Q: The target is the cell division protein BolA from Gammaproteobacteria: MNLEEIRQILDTAFPDGKVELEADGDRLTLALVSDRFEGLNRVKRQQLVYSPLKDMISSGAVHAVTMSTITPQEAES

The starting binder is an antibody Fv: VH: EVQLQQSGAELVKPGASVKLSCTASGFPLKGFHLHWVKQRPEQGLEWIGRINLVDGDIKYDPKFQGKATITADTSSNAAYLQLSSLTSEDTAVYFCARGLEYLDYWGQGTLVTVSS VL: DIVLTQSPASLAVSLGQRATISCRASESLSSNGLDTVHWYQQKPGQPPKLLIYRTSKLESGIPTRFSGSGSRTDFTLTINPVEADDVATYYCQQSYRTTMAFGGGTKLEIK

Folding the sequences together gives this model.
């Protein structure tokens, strides 16, 4: 798993996003804070994140993805 | 408001155990890890370990294997740190913190004093 | 495992001047991880507060006089200009796989 490549993909897809990554083997955990999630339910938010990673997941470079997808408002007090 | 609330200060004897709590409010912990960090008086920060609150996966720094036990109760949005066989080396402030790569929200810390 | 070495252990800087704090990682992670560090400020009796994440990104609510830079194993926190409110201890931190490491800390004082 190439975390730098994943970070670049997500930074491109979410230019104002706040991205955190953790890898454990071929298992990826990510947290993403972005305004792009406003008005979307959890499934639609996950689809926005999955789409740019689709090739890495289908090739087996990333086997499993666990994600947190929240807006900046949801992340703040 | 996002908050991590920690249990109160503990004064304990050598050889005893203590269980500290950290409760999150204002945000779901799902998709994040909850970390524990030790700080001895006048000293730096030491990472103890973390729990993944989605699947219960737990990781420890090797120095804390056998000393620290991390657990969680996802229904109450809380995590716990148990410290066993306490010695004077365990006197410290223990912080819980949220994050994956970096720690963006911290509890206020719990002082544990091990006194003979 | 990654060891982070901060230097200096303490420094004194005049108000209005530039403070520079160094963090060095024991090895590069670029083949299997991220060569990034995160910076925290801690004042006495308080928890650490995130200042800079992913080496150079400013956390919300943090003044722009704080900045971060670096790559591979060498990272820097810069405070310019230093203000009285900046008296604190500063820590760098790096994640690798499922673990974290902290630097030893740098105590900033006003001279």
């Amino acid at each position: 798993m190439n975390l730098e490549e994943i970070r670049q993909i997500l930074d491109t897809a979410f230019p104002d996003g706040k991205v955190e990554l953790e890898a454990d083997g071929d298992r990826l955990t990510l947290a993403l804070v972005s305004d792009r999630f406003e008005g979307l339910n959890r499934v639609k938010r996950q689809q926005l994140v999955y789409s740019p990673l689709k090739d890495m997941i289908s090739s087996g470079a990333v086997h499993a993805v666990t994600m947190s997808t929240i807006t900046p408002q949801e992340a703040e007090s | 408001e996002v908050q991590l609330q920690q249990s109160g200060a503990e004064l304990v004897k050598p050889g005893a155990s203590v269980k500290l709590s950290c409760t999150a409010s204002g945000f779901p912990l799902k998709g994040f890890h909850l970390h524990w960090v030790k700080q001895r008086p006048e000293q730096g920060l030491e990472w103890i370990g973390r729990i993944n609150l989605v699947d219960g996966d737990i990781k420890y720094d090797p120095k804390f294997q056998g000393k620290a036990t991390i657990t969680a109760d996802t229904s109450s949005n809380a995590a716990y740190l148990q410290l066993s066989s306490l010695t004077s080396e365990d006197t410290a402030v223990y912080f819980c913190a949220r994050g994956l790569e970096y720690l963006d929200y911290w509890g206020q810390g719990t002082l544990v004093t091990v006194s003979s | 495992d990654i060891v982070l070495t901060q230097s200096p252990a303490s420094l004194a800087v005049s108000l209005g001047q530039r403070a520079t704090i160094s963090c060095r990682a024991s090895e590069s992670l670029s083949s299997n991880g991220l060569d990034t560090v995160h910076w925290y400020q801690q004042k006495p009796g308080q928890p650490p507060k995130l200042l800079i994440y992913r080496t150079s990104k400013l956390e919300s609510g943090i003044p722009t006089r704080f900045s971060g830079s670096g790559s591979r194993t060498d990272f820097t926190l810069t405070i310019n200009p230093v203000e009285a409110d900046d008296v604190a201890t500063y820590y760098c931190q790096q994640s690798y796989r499922t673990t974290m490491a902290f630097g030893g800390g740098t105590k900033l004082e006003i001279k």

How does it sit?

A: Every structure and binding effect here is computed, with none measured. Numbering is sequential along each chain. Heavy-chain Leu100, Glu101 and Tyr102, in CDR-H3, form backbone hydrogen bonds with Glu20 on a target strand. Heavy-chain Arg50 and Lys59 pair with target Glu22 and Asp24, while light-chain Leu34 and Arg54 lie against the target helix bearing Arg7. Each mutant is built from the best design so far, the template.

Q: Is heavy-chain F32E worse at binding than the template?

A: Yes, it is predicted to be worse. Phe32, in CDR-H1, rests against target Ile70, whereas glutamate finds no lasting partner. A charge probably suits that hydrophobic spot poorly.

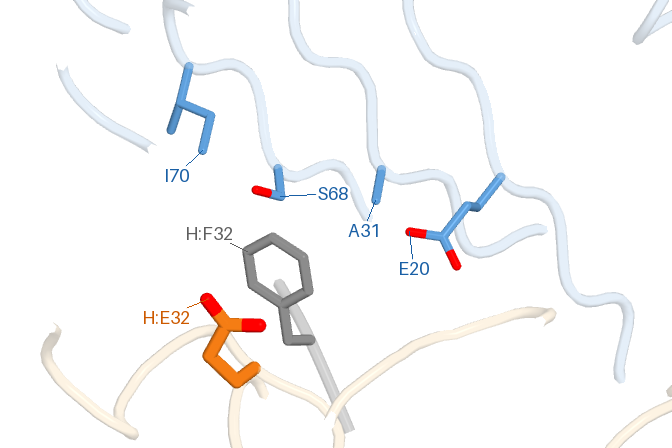
Heavy-chain F32E near target Ala31 and Ile70, with the old side chain gray, the new one orange and target residues blue. The close-ups each come from a single predicted structure, whose polar contacts are dashed; only those that persist from model to model count as bonds in the text.

Q: Should heavy-chain H33I be considered a downgrade?

A: No, it is a predicted upgrade and becomes the template. His33, in CDR-H1, only grazes target Glu22 and Thr29, and isoleucine makes no steady contact. The benefit may be indirect, as heavy-chain Asp57 no longer sits near the like-charged target Asp24.

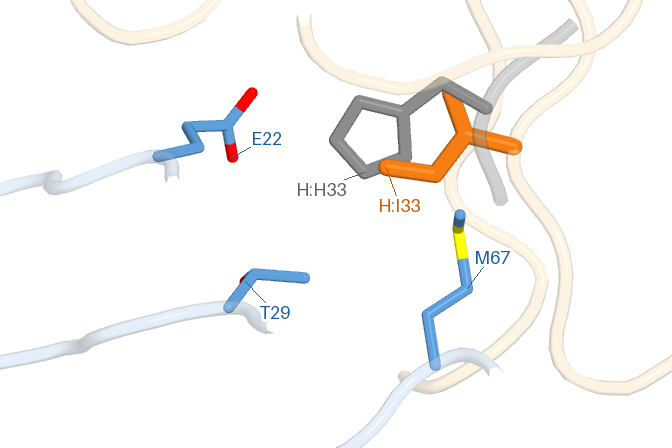
Heavy-chain H33I with target Glu22, Thr29 and Met67.

Q: My colleague thinks light-chain R97E binds more poorly. Is that true?

A: Yes, the prediction agrees. Either side chain at this CDR-L3 position just brushes target Glu22 and Ala23, but heavy-chain Asp55 loses its salt bridge to target Arg27. Negative charge may be unwelcome beside this acidic strand.

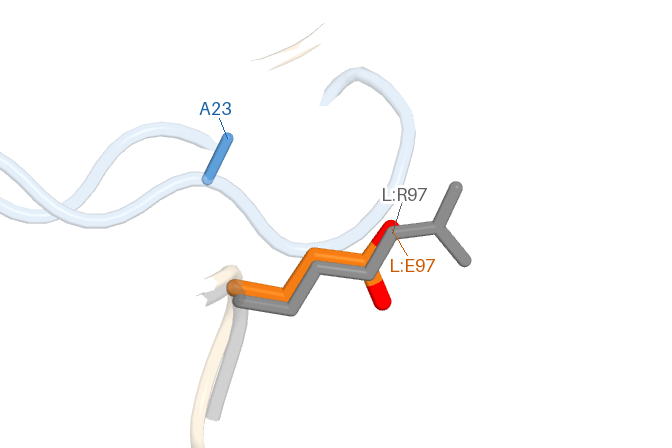
Light-chain R97E with target Ala23.

Q: How does light-chain S95K fare?

A: It fares better in the model and is carried forward. Ser95, in CDR-L3, has no regular partner, while lysine reaches target Glu22 and forms a salt bridge. That added length and complementary charge probably explain the gain.

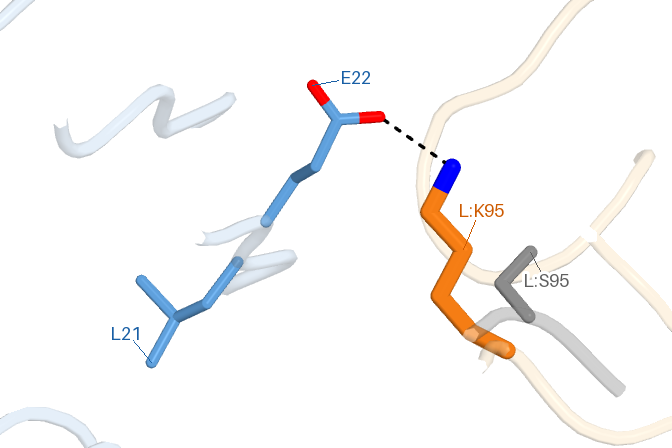
Light-chain S95K with target Leu21 and Glu22.

Q: Does light-chain T36I improve binding?

A: No, predicted binding drops. Isoleucine in CDR-L1 presses against target Arg7, which threonine only skims, but light-chain Leu34 loses contact with target Glu4 and Arg7. The new packing seems to displace something more useful.

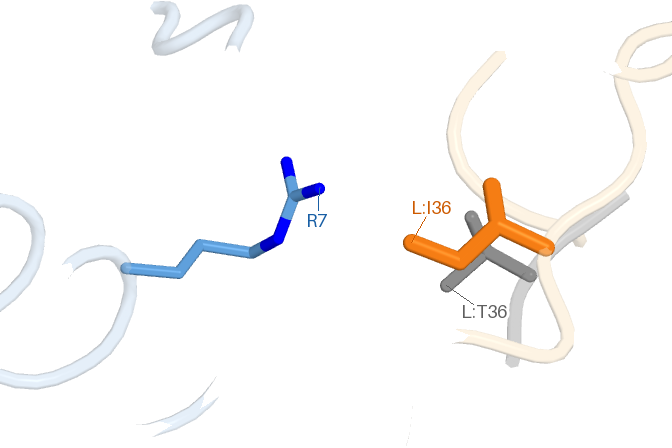
Light-chain T36I with target Arg7.

Q: Would light-chain R54Y hurt?

A: Yes, it is predicted to hurt badly. Arg54, in CDR-L2, forms a salt bridge with target Asp11 despite lying near the positive target Arg7. Tyrosine packs against target Arg7 and Val19 and hydrogen-bonds to both, but apparently this cannot replace the bridge.

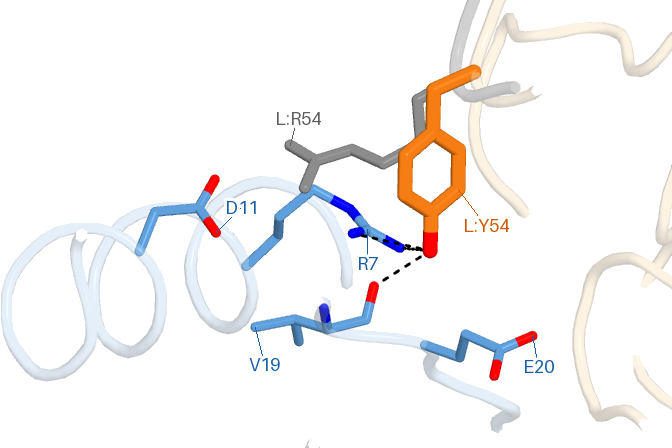
Light-chain R54Y with target Arg7, Asp11 and Val19.

Q: Is the mutant with heavy-chain F27S and D55S and light-chain L34V worse?

A: Yes, it is modelled as far worse. The shorter light-chain Val34 loses leucine's packing against target Leu3, Glu4, Arg7 and Leu21. Heavy-chain Ser55, in CDR-H2, loses target Thr66, while Ser27, in CDR-H1, trades a faint touch on target Glu74 for a hydrogen bond to the target's Ser77 backbone. Lost packing is a plausible cause, though no substitution is isolated.

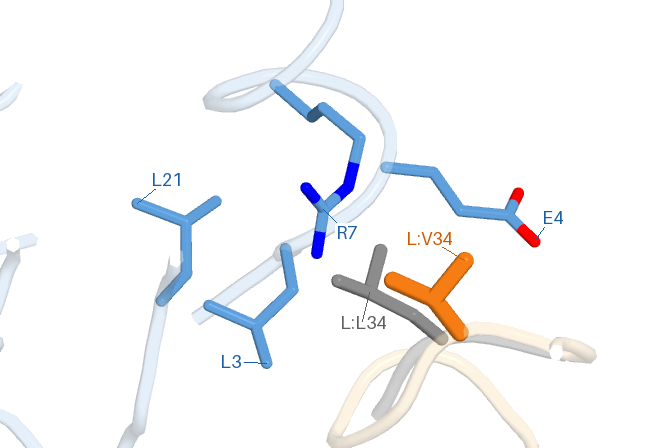
Light-chain L34V with target Leu3, Glu4, Arg7 and Leu21.

Q: Does light-chain Y53H count as a downgrade?

A: No, it is essentially a lateral move in the model, so the template stays. Framework Tyr53 leans on target Lys18, which histidine hardly reaches, suggesting that this contact matters little.

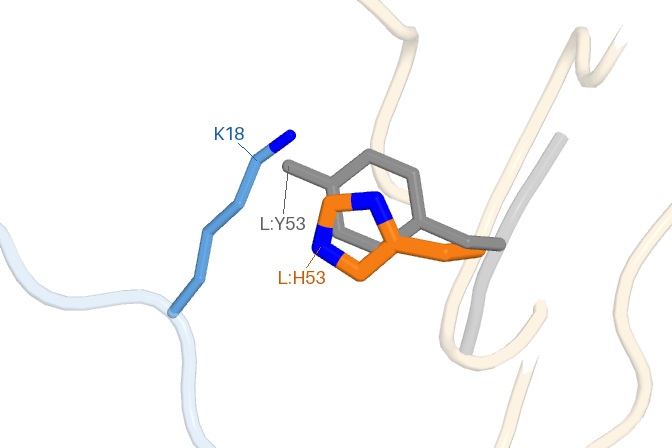
Light-chain Y53H with target Lys18.

Q: My colleague expects poorer binding from heavy-chain P28K and I58T with light-chain E59W. Do you agree?

A: No, predicted binding is stronger, and all three enter the template. In CDR-L2, tryptophan replaces a salt bridge to target Lys18 with packing, for which a broad ring and lysine's long chain are well matched. Neither heavy-chain position holds the target before or after, yet heavy-chain Phe32 gains target Ala75, and heavy-chain Val54 gains target Met67 and Ser68. The credit cannot be divided.

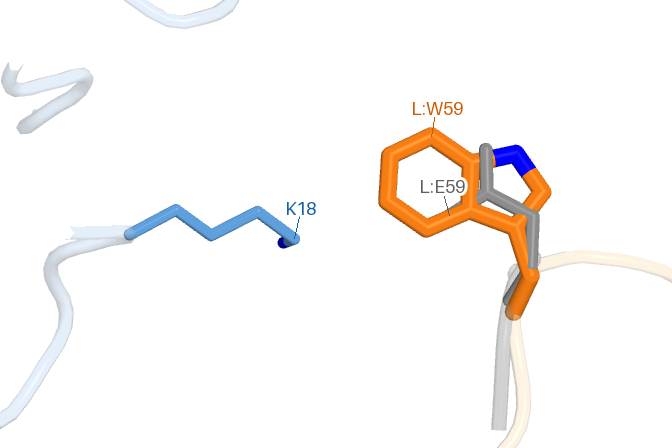
Light-chain E59W with target Lys18.

Q: How do heavy-chain G26M and F32S fare with light-chain L34D?

A: Much worse, by prediction. In CDR-H1, Ser32 gives up target Ile70 and Ala75, and Met26 loses glycine's slight contact with target Glu76 and Ser77. Light-chain Asp34 leaves the target's first helix, and light-chain Arg54 loses target Asp11. Making two hydrophobic contact residues polar is probably costly, though their effects are entangled.

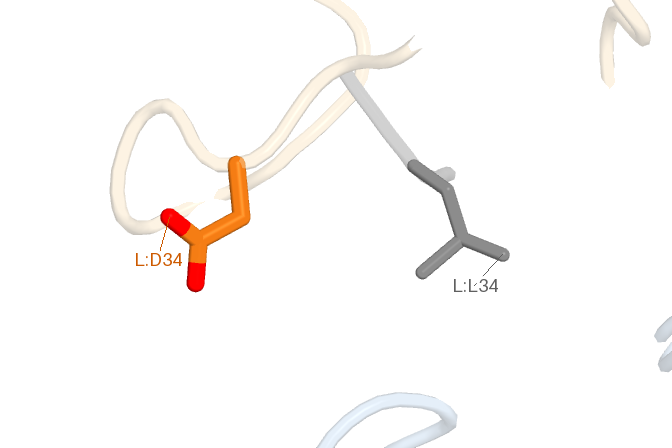
Light-chain L34D, with the old binder laid onto the new pose and no target residue near enough to draw.

Q: Do heavy-chain F27K and E101Q with light-chain T36W improve binding?

A: No, predicted binding is far worse. The mutant cannot be placed reliably, so its contacts are unknown. In the template, heavy-chain Glu101 forms a salt bridge with target Arg7, while the other two positions only graze the target. Neutralizing that charge or crowding Arg7 with tryptophan could contribute.

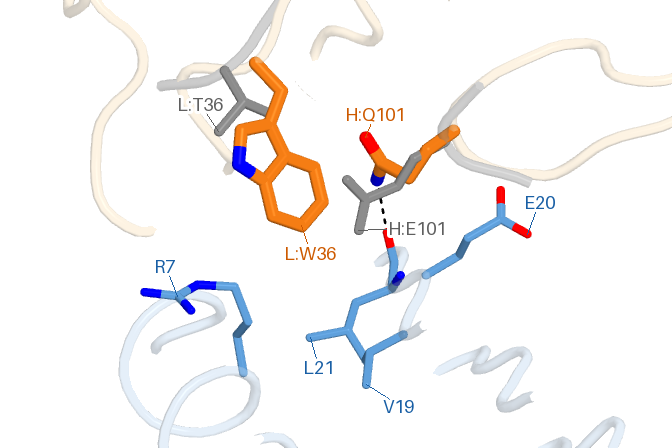
Heavy-chain E101Q and light-chain T36W with target Arg7, Glu20 and Leu21.

Q: Would heavy-chain G26A with light-chain R97N and T98H hurt?

A: Yes, it is expected to hurt. Light-chain Thr98, in CDR-L3, meets target Glu22 and Asp24, while histidine keeps only Glu22. The other two positions remain marginal contacts. Reduced packing or the loss of arginine's charge may be responsible.

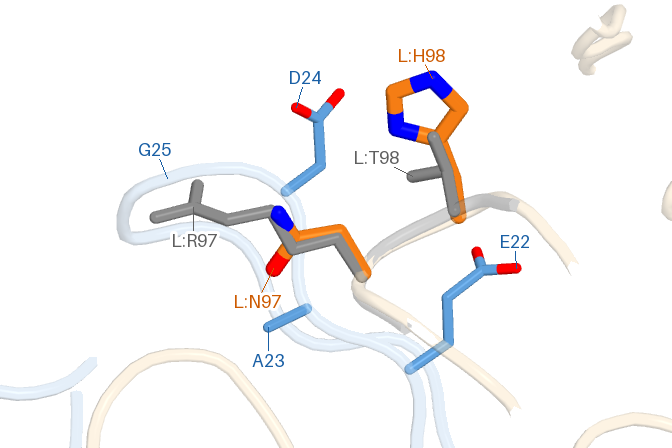
Light-chain T98H and R97N with target Glu22, Ala23 and Asp24.

Q: Is light-chain R97E worse when made on the present template?

A: Yes, it is again predicted to be worse. Its faint contacts with target Glu22 and Ala23 persist, and this time no bridge is lost elsewhere. The contacts do not explain the result, though longer-range repulsion would fit.

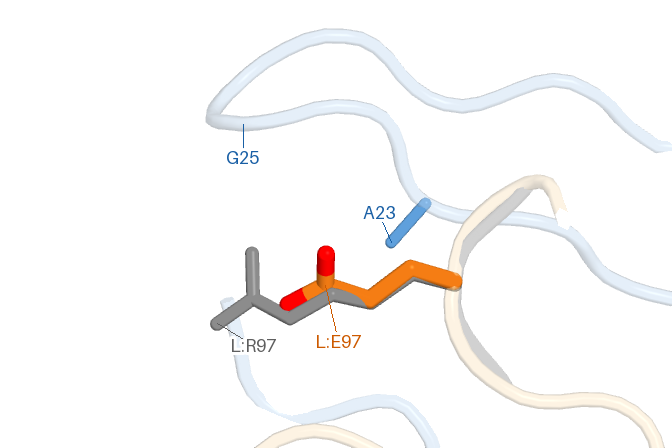
Light-chain R97E with target Ala23 and Gly25.

Q: Should we regard heavy-chain L100I as a downgrade?

A: Yes, a large predicted one. Leu100 nestles against two target strands, at Glu20 to Glu22 and Thr29 to Ala31. Isoleucine keeps all of this except Thr29, but heavy-chain Gly31 loses its hydrogen bond to target Ser68, and heavy-chain Phe32 loses target Ile70 and Ala75. Branching nearer the backbone may shift the whole binder, and new polar contacts from CDR-H2 seem not to compensate.

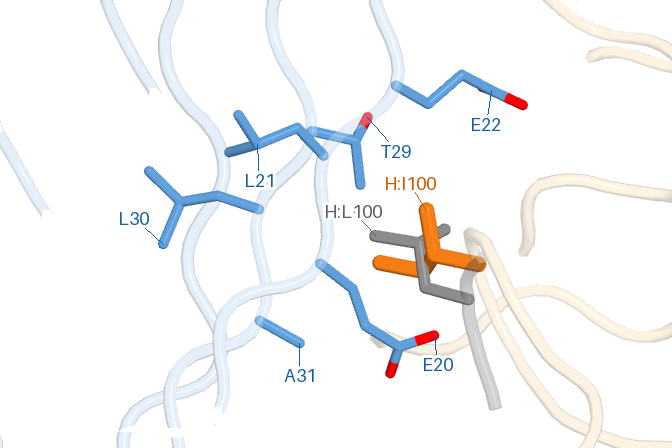
Heavy-chain L100I with target Glu20 to Glu22 and Thr29 to Ala31.

Q: My colleague suspects that heavy-chain L100R with light-chain S30T and Y53V binds more poorly. Does it?

A: Yes, far more poorly in the prediction, which yields no trustworthy arrangement. Light-chain Ser30 and Tyr53 have little or no target contact in the template. A long, charged arginine in the snug site of heavy-chain Leu100 is therefore a suspect, though an unproven one.

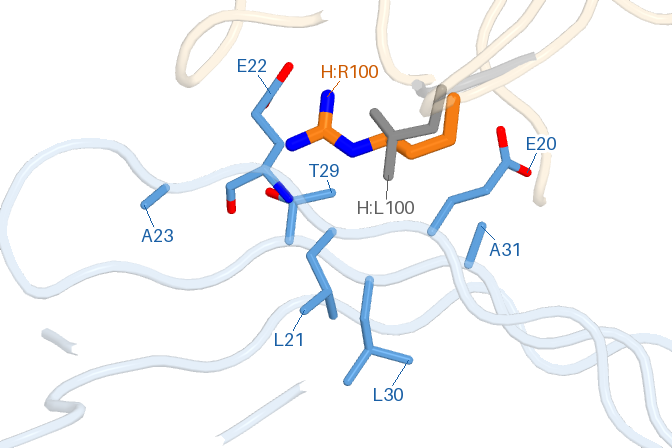
Heavy-chain L100R laid onto the earlier design's pose, with target Glu20 to Ala23 and Thr29 to Ala31.

Q: How do heavy-chain I33Y, D55I and K59S fare together?

A: They fare worse in the model. Tyr33 packs against target Thr29, Ala31 and Ser68 and bonds to the target's Leu30 backbone, much more contact than isoleucine makes. In CDR-H2, however, Ile55 loses the hydrogen bond to target Thr66, and Ser59 loses the salt bridge to target Asp24. Those losses may outweigh the gains.

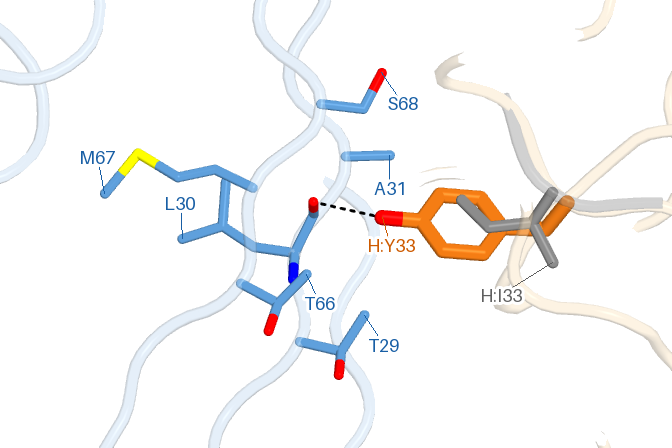
Heavy-chain I33Y with target Thr29, Leu30, Ala31 and Ser68.

Q: Does light-chain G33S improve binding?

A: No, predicted binding stays about the same, and the template is kept. Gly33, in CDR-L1, only skims target Leu3 and Glu4, and serine finds no partner, so little seems at stake.

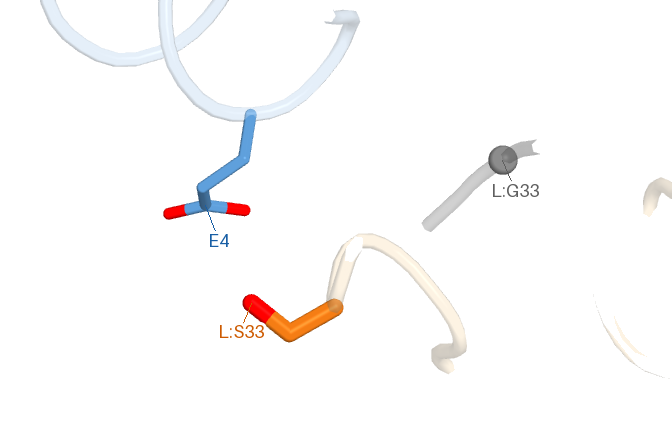
Light-chain G33S with target Glu4, the old binder laid onto the new pose.

Q: Would heavy-chain F27N hurt?

A: Yes, it is predicted to hurt. Asparagine loses only slight contacts with target Glu74 and Ser77, but heavy-chain Val2, Gly31 and Phe32 also lose their holds on target Glu76, Ser68 and Ile70, respectively. The phenylalanine ring may support the shape of CDR-H1.

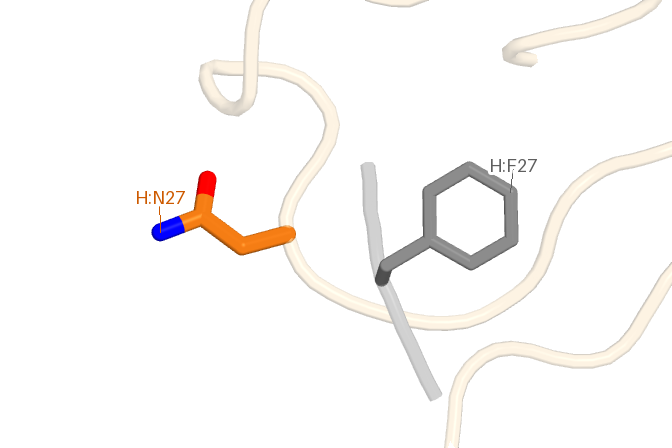
Heavy-chain F27N, with the old binder laid onto the new pose and no target residue within drawing range.

Q: Which design is best overall?

A: The template carrying heavy-chain P28K, H33I and I58T with light-chain E59W and S95K. It is predicted to bind far better than the start, with a confidently modelled interface.

Its sequence is: VH: EVQLQQSGAELVKPGASVKLSCTASGFKLKGFILHWVKQRPEQGLEWIGRINLVDGDTKYDPKFQGKATITADTSSNAAYLQLSSLTSEDTAVYFCARGLEYLDYWGQGTLVTVSS VL: DIVLTQSPASLAVSLGQRATISCRASESLSSNGLDTVHWYQQKPGQPPKLLIYRTSKLWSGIPTRFSGSGSRTDFTLTINPVEADDVATYYCQQKYRTTMAFGGGTKLEIK

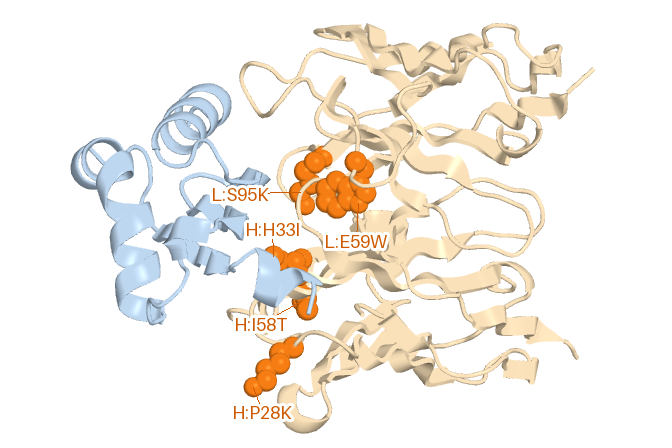
The final complex, with the target pale blue, the binder pale orange and side chains that differ from the start as orange spheres.

Q: What does this target want from a binder?

A: The predictions favor CDR-H3 backbone bonds to target Glu20, with leucine at heavy-chain 100 and probably glutamate at 101, facing target Arg7. They favor positive charge around target Glu22 and Asp24, supplied by heavy-chain Arg50 and Lys59 and light-chain Lys95 and Arg97, plus light-chain Arg54 opposite target Asp11. On the flanks they favor hydrophobic packing, with heavy-chain Phe32 on target Ile70 and Ala75, and apparently light-chain Leu34 on the first helix. Heavy-chain Phe27 and Ile33 are preferred despite scant direct contact.

They argue against acid at light-chain 97, polar replacements for the hydrophobic contact residues, and even isoleucine at heavy-chain 100. Extra contact is also a poor bargain in these predictions when it costs the bridge to target Asp11 or disturbs light-chain Leu34.